A phenylalanine in the first helix of the target, a DUF6998 domain-containing protein from Bacillota, lay surrounded by side chains from helices 3 and 5 of an 87-residue minibinder. All structures and binding outcomes here were predicted by computation, and none came from an assay.

Target sequence: MEEKILGFFNAVQDLKKAGIIRSDKYLGDIGEYICEQLYKIKLSDSKREKGYDGIAEGKKYQVKFHNSQTRTNIYLGKPKEYDIVLVVLGPESLLRKGLNCVDSFIVYKFTSSEVEKFKNKSGYSCGKAQFKEDNIDKKYNIPSLQPCHLQ

Starting binder: GLSEEQLKDAERLIDLMLKGDFPKFRKVLRKSKLDPALVVYAMVNASIVMEKKLSEKQKEEFRELAKKAFESGDPKAIIEFFKRLVN

The predicted pose of the binder on its target:
Amino acid sequence: MEEKILGFFNAVQDLKKAGIIRSDKYLGDIGEYICEQLYKIKLSDSKREKGYDGIAEGKKYQVKFHNSQTRTNIYLGKPKEYDIVLVVLGPESLLRKGLNCVDSFIVYKFTSSEVEKFKNKSGYSCGKAQFKEDNIDKKYNIPSLQPCHLQ
Amino acid sequence: GLSEEQLKDAERLIDLMLKGDFPKFRKVLRKSKLDPALVVYAMVNASIVMEKKLSEKQKEEFRELAKKAFESGDPKAIIEFFKRLVN
Repeated sequence: MEEKILGFFNAVQDLKKAGIIRSDKYLGDIGEYICEQLYKIKLSDSKREKGYDGIAEGKKYQVKFHNSQTRTNIYLGKPKEYDIVLVVLGPESLLRKGLNCVDSFIVYKFTSSEVEKFKNKSGYSCGKAQFKEDNIDKKYNIPSLQPCHLQ
Repeated sequence: GLSEEQLKDAERLIDLMLKGDFPKFRKVLRKSKLDPALVVYAMVNASIVMEKKLSEKQKEEFRELAKKAFESGDPKAIIEFFKRLVN
């Protein structure tokens, strides 16, 4: 049962590449759900941009999701507007290449002061160098949804 | 193998996404006892339903296919349904 449902997630990615589905909104929603479960974040119901997605233990959290085979960087928003950014790497994220972790999703945690060090011409972003095995903060596993780079 | 409670949650989630009541959909989903894979399944379906604006005939077909996928864990039929929405 579970294995077939998770083949659905991968099939939806193919539908997106074929232009059948245009929105990536579901990826952000998945990332927020995972972080809510792992970090007990009280997610904002507001549709307005605040520069952060939720609050836990008095701290402002931003959540970012990466599951691309082609994008080599991820933008981290504006560190002035949050205390912590959580970066969720999905099973198809090329940013996981070379990692041994088998969990479906892994989460990296950066403070706003750490993000300040990632400034460039386009804003604040980081790439593969910041996503090392030793720095994984939390993991979220769906057993039949395996990382593609470990095949 | 879903429990009776899980099947009830799945049917309620399908109804809420078809009605477009996504605030309540998220609330029910967060409180549900569904396995993580089914939570992902529900979120993806809700996003597609929101994007595609199904006709009443399409909503009836979607409801039946989505329920069967929750019960069996086999989403093949609903993926084929989504492929038809492009044309």

That phenylalanine was F8, and the site extended past target Y26 and Y33 to an acidic edge including D29 and E36. Each round edited the reference, meaning the best binder so far.

## Round 1: S47Y

Binder S47, on helix 3, rested against target Y26. Tyrosine there scored far below the reference and left no reliable binding pose. The larger ring may have been hard to accommodate in this version of the interface.

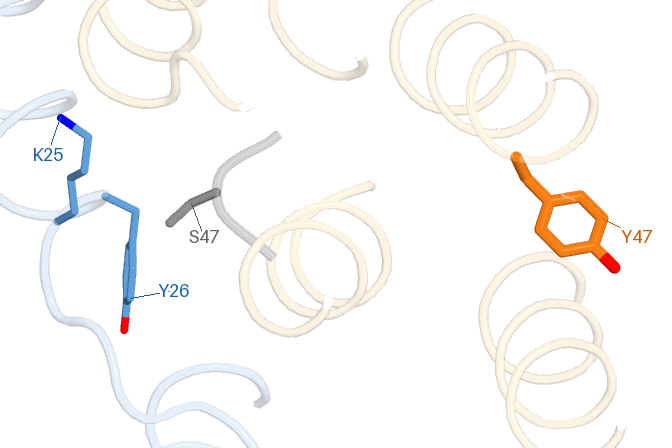
S47Y laid onto the earlier pose, with the old side chain gray, the new one orange and target K25 and Y26 blue. Dashes in these pictures mark polar contacts in a single prediction; a bond that most other predictions lack is treated as absent in the text.

## Round 2: G1L, R30L, K83I

Binder G1, at the chain's start, grazed target M1, R30 on helix 2 formed a salt bridge with target E36, and K83 on helix 5 touched target L15. Replacing all three brought a large predicted loss and an uncertain pose. Removing the bridging charge was a plausible cause, but no edit was tested alone.

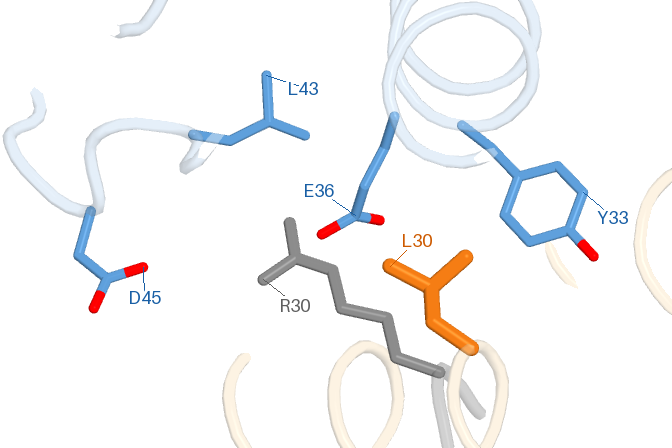
R30L overlaid on the earlier pose near target Y33, E36, L43 and D45.

## Round 3: K53G

Binder K53 sat in a loop without lasting target contact. Glycine was far inferior by the score, and the binder could not be placed reliably. The contacts did not explain this, though glycine can loosen a backbone.

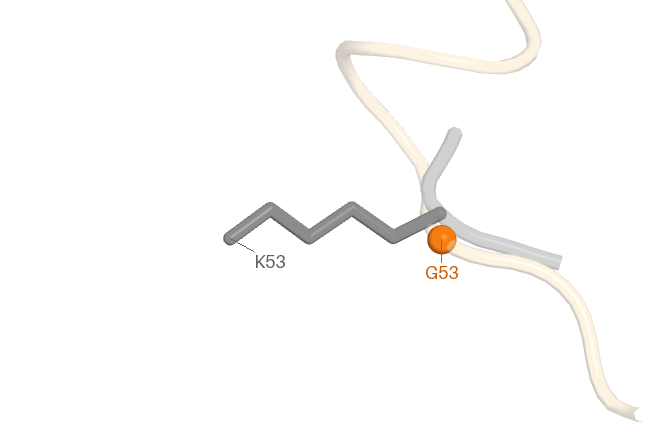
K53G on the earlier pose, with no target residue close enough to draw.

## Round 4: L2E, P36K

Binder loop residue L2 had no consistent partner, while P36 on helix 3 leaned on target Y140. The pair scored far below the reference, with no dependable pose. Losing proline's rigidity near the helix start may have mattered, although L2E could also have contributed.

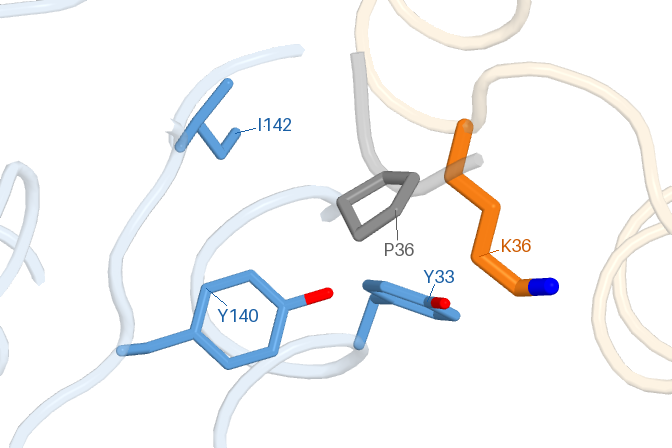
P36K superimposed on the earlier pose beside target Y33, Y140 and I142.

## Round 5: P75V

On binder helix 5, P75 touched target K4, I5 and F8. Valine scored about level and was not kept. It retained only F8, and binder D74 lost target K4, suggesting that these outer contacts contributed little.

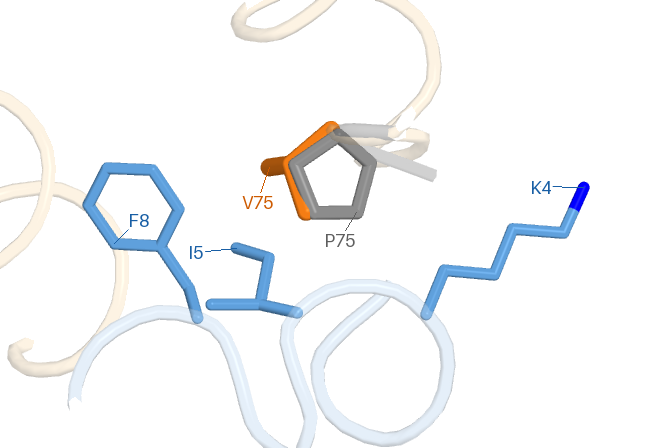
P75V with target K4, I5 and F8.

## Round 6: A37S, M43L, S47D

Along binder helix 3, A37 met target E2, I5 and L6, M43 met target D29, I30 and Y33, and S47 met target Y26. The combination was a predicted loss with an unresolved pose. Aspartate near target D29 might have been repelled, but the edits' effects could not be separated.

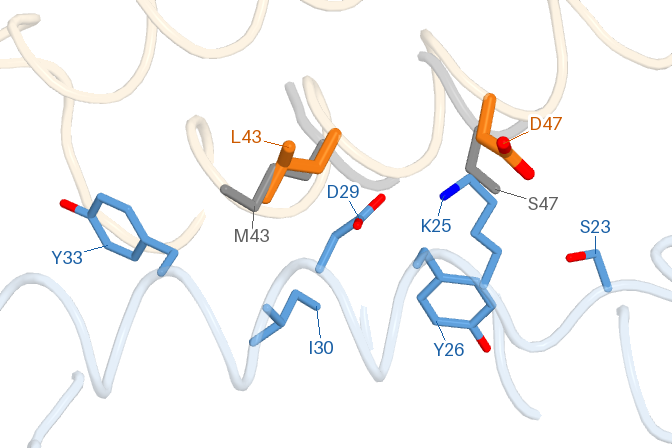
M43L and S47D on the earlier pose near target Y26, D29, I30 and Y33.

## Round 7: L38M, V44L, E71D

On binder helix 3, L38 touched target I5 and V44 nestled among target F8, V12 and Y26, while E71 on helix 4 brushed target M1. The variant was inferior by the score and lacked a trustworthy pose. Crowding by leucine in valine's pocket was one possible explanation.

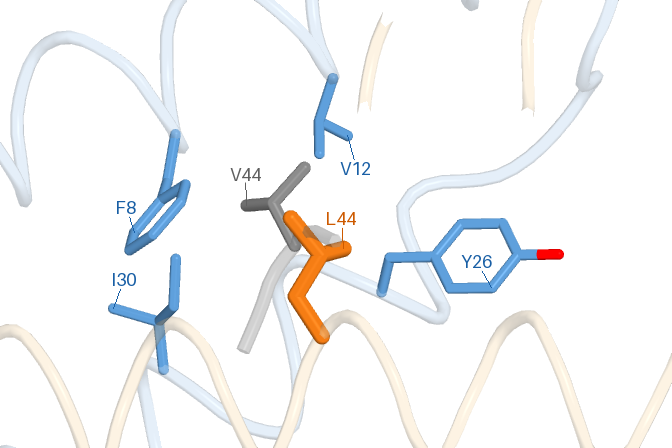
V44L among target F8, V12, Y26 and I30.

## Round 8: K83R

Binder K83 lay against target L15. Arginine left the score essentially unchanged, so lysine stayed. It reached the same leucine, probably because both side chains offer a long hydrocarbon stem.

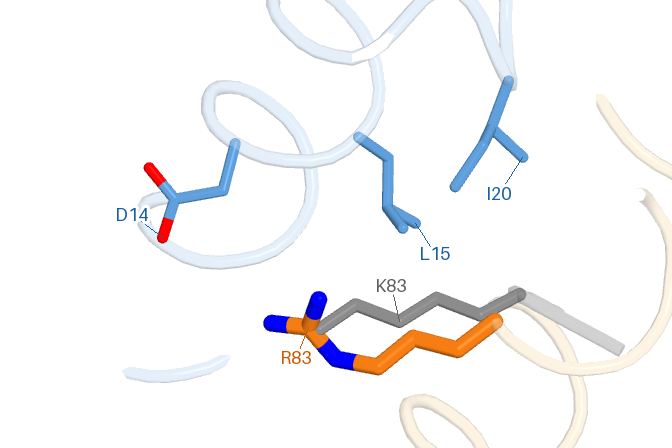
K83R beside target D14, L15 and I20.

## Round 9: V40I, Y41F, S72T

On binder helix 3, V40 contacted target F9 and Y41 contacted target I5 and F8, while S72 on helix 4 skimmed target M1. This set scored above the reference, and all three edits were carried forward.

I40 now reached target F105 as well, F41 and T72 kept their partners, and binder A37 lost target I5. An added methylene at 40 and a removed hydroxyl at 41 may have suited this nonpolar patch, though neither was isolated.

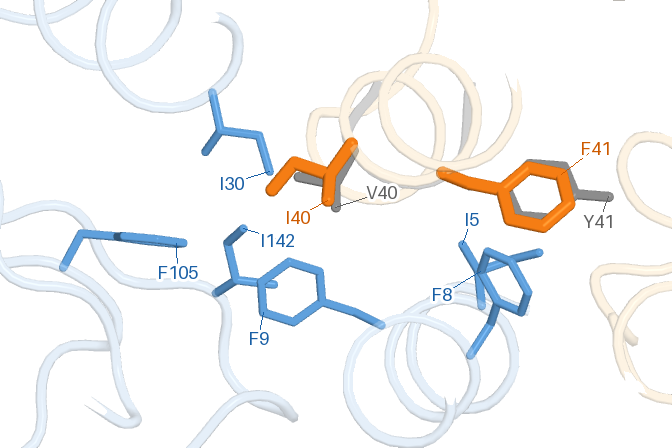
V40I and Y41F with target I5, F8, F9 and F105.

## Round 10: M43K

Binder M43 lay across target D29, I30 and Y33. Lysine produced a large predicted loss, and no convincing pose emerged. Burying a charge probably cost more than the nearby aspartate could repay.

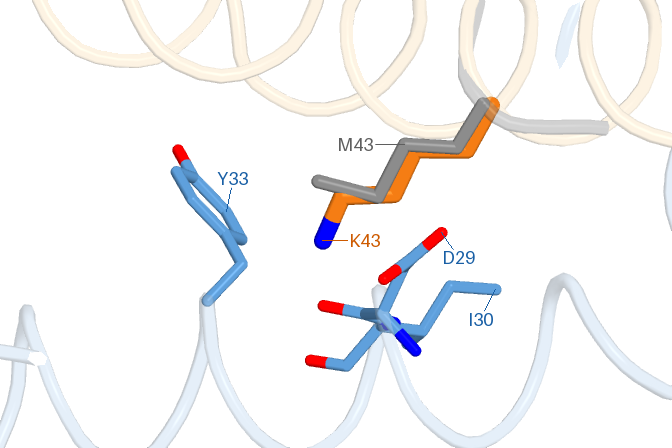
M43K placed on the earlier pose against target D29, I30 and Y33.

## Round 11: E51R

At the end of binder helix 3, E51 touched target I21 and R22 and hydrogen-bonded to the backbone of target R22 and S23. Arginine scored below the reference, its placement uncertain. It could not accept backbone hydrogen bonds as a carboxylate does, and may also have repelled target R22.

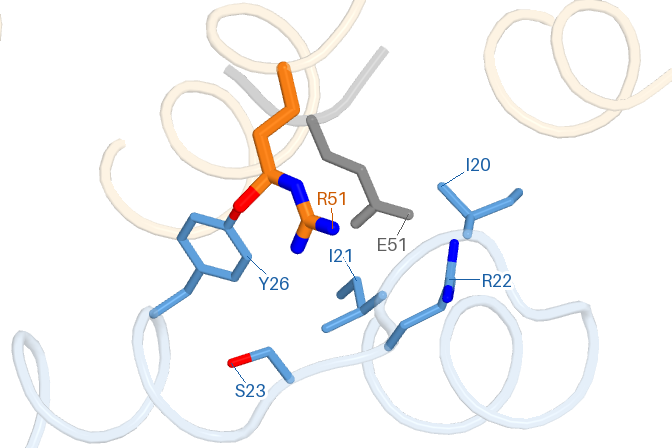
E51R by target I21, R22 and S23.

## Round 12: M43I

Binder M43, still against target D29, I30 and Y33, became isoleucine. The variant was superior by the score and became the reference. I43 exchanged target Y33 for Y26, binder P36 met target Y140, and binder D35 approached the like-charged target E2. A compact, branched hydrophobe apparently fitted better than flexible methionine.

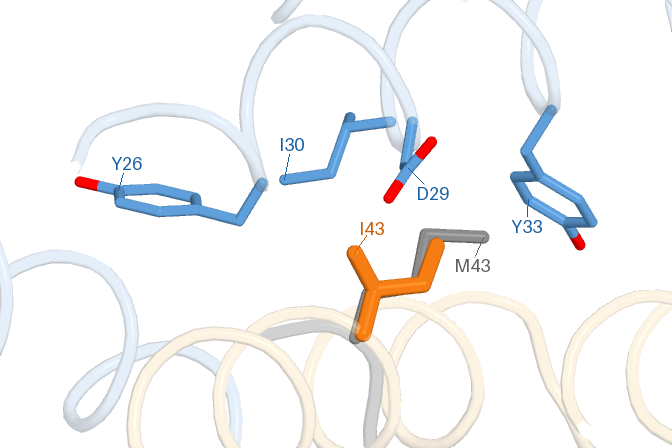
M43I with target Y26, D29, I30 and Y33.

## Round 13: F41I, N45T

Binder F41 contacted target I5 and F8, and N45, a turn further along helix 3, only grazed F8. Together the edits gave a predicted gain, and both were kept.

Their own partners did not change. Elsewhere, binder F22 met target D29, binder P23 met target D45, binder L38 moved from target I5 to M1, and binder R30 lost target L43. Binder D35 also left target E2. A subtle reseating might explain the gain, with neither edit separately credited.

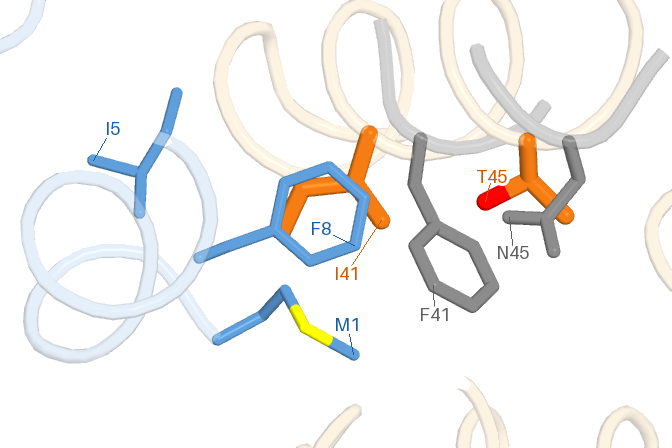
F41I and N45T near target M1, I5 and F8.

## Round 14: S47P

Binder S47 still rested on target Y26. Proline was inferior by the score. It held no steady contact, and the pose shifted, separating binder F22 and P23 from target D29 and D45 while binder R26 gained a salt bridge to D29. Proline likely distorted helix 3.

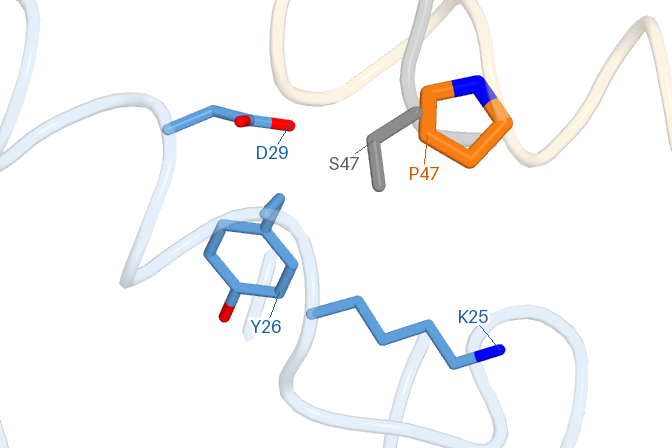
S47P near target K25, Y26 and D29.

## Round 15: V39Y

On binder helix 3, V39 sat against target Y33. Tyrosine scored far below the reference. It still touched Y33, and binder E51 even gained a hydrogen bond to the target S23 backbone, so the contacts left the loss unexplained.

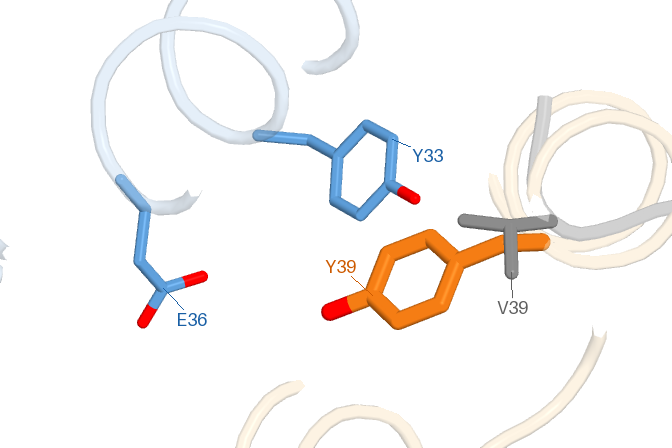
V39Y beside target Y33 and E36.

## Round 16: R26I, I43E, A69W

Binder R26 on helix 2 formed salt bridges with target E32 and E36, I43 touched target D29, I30 and Y33, and A69 on helix 4 had no regular partner. The predicted loss was large and the pose indeterminate. Removing a positive charge and adding a negative one probably suited this acidic surface poorly, though the bulky tryptophan could have contributed.

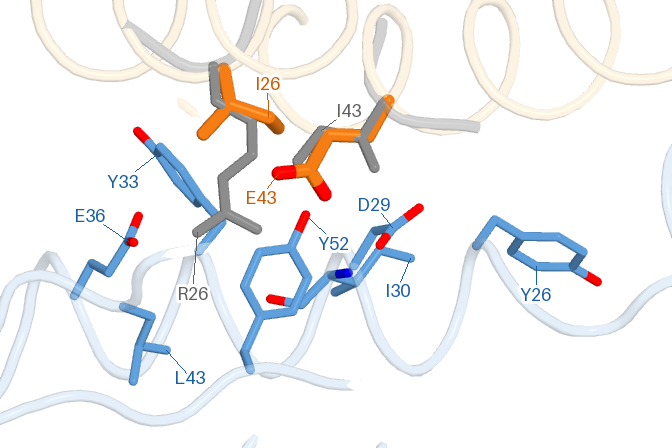
I43E and R26I on the earlier pose near target D29, I30, Y33 and E36.

## Round 17: L38K, S47G

Binder L38 touched target M1, and binder S47 touched target Y26. The double edit was far inferior by the score and yielded no reliable complex. Glycine may have destabilized helix 3, or lysine may have spoiled a nonpolar contact.

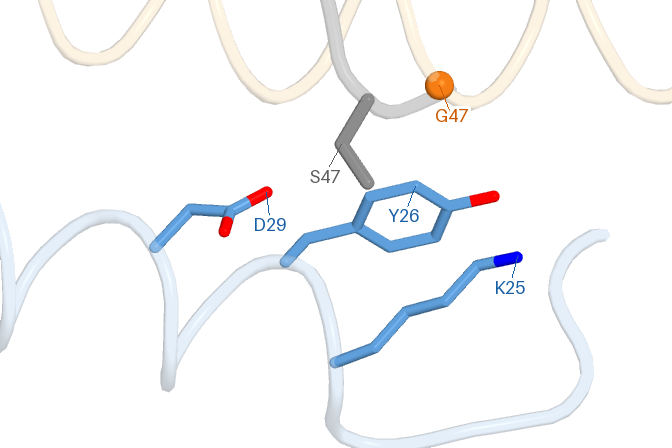
S47G with target K25, Y26 and D29.

## Round 18: R26Y

Binder R26, paired with target E32 and E36, was now changed alone. A large predicted loss followed. The new tyrosine hydrogen-bonded to target D29, but the pose moved and binder F22, P23 and L38 lost contacts. A neutral hydrogen bond seemed a poor substitute for positive charge here.

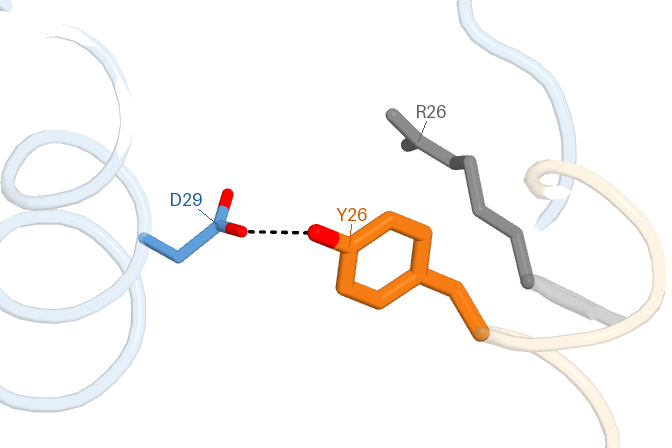
R26Y near target D29, with the old binder laid onto the new pose.

## Round 19: S47Y

Binder S47, against target Y26, again became tyrosine. This time it scored above the reference and was kept. Y47 lay against target K25 and Y26 and hydrogen-bonded to target D29. Binder R26 traded its bridge with target E32 for one with D29, and binder K31 gained one with target D45.

The same edit had been a large predicted loss in round 1. The intervening changes, perhaps the shorter I43 one turn away, may have made room for the ring.

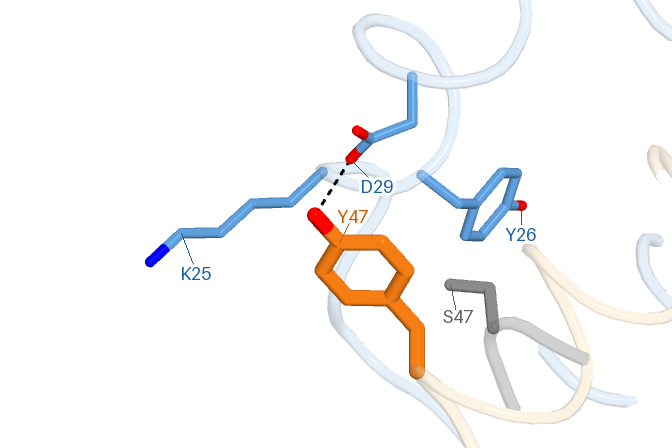
S47Y beside target K25, Y26 and D29.

## What the predictions favored

The best design came from round 19 and carried V40I, Y41I (by way of phenylalanine), M43I, N45T, S47Y and S72T. It scored far above the start, with a confidently predicted interface.

Final binder: GLSEEQLKDAERLIDLMLKGDFPKFRKVLRKSKLDPALVIIAIVTAYIVMEKKLSEKQKEEFRELAKKAFETGDPKAIIEFFKRLVN

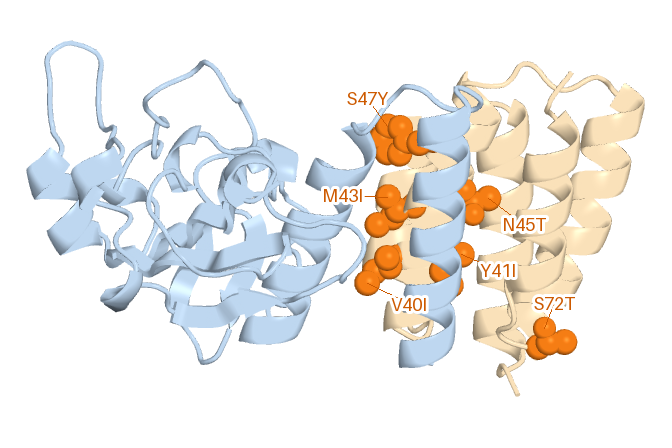
The final complex, with the target pale blue, the binder pale orange and side chains changed from the start as orange spheres.

The predictions favored a core of branched hydrophobes on binder helix 3. Isoleucines at 40, 41 and 43 and valines at 39 and 44 covered target F8, F9, V12, Y26, I30, Y33 and I34, while binder P75 and I79 helped enclose F8. Support was most direct for I43, since I40 and I41 arrived alongside other edits.

Around that core, they favored positive residues on binder helix 2, most clearly R26, facing target D29, E32, E36 and D45, and glutamate at binder 51 to meet the target R22 backbone. Tyrosine at binder 47 was favored only after its helix had been repacked.

They argued against charge at binder 43, tyrosine at 26 or 39, arginine at 51, proline at 47 and glycine at loop position 53.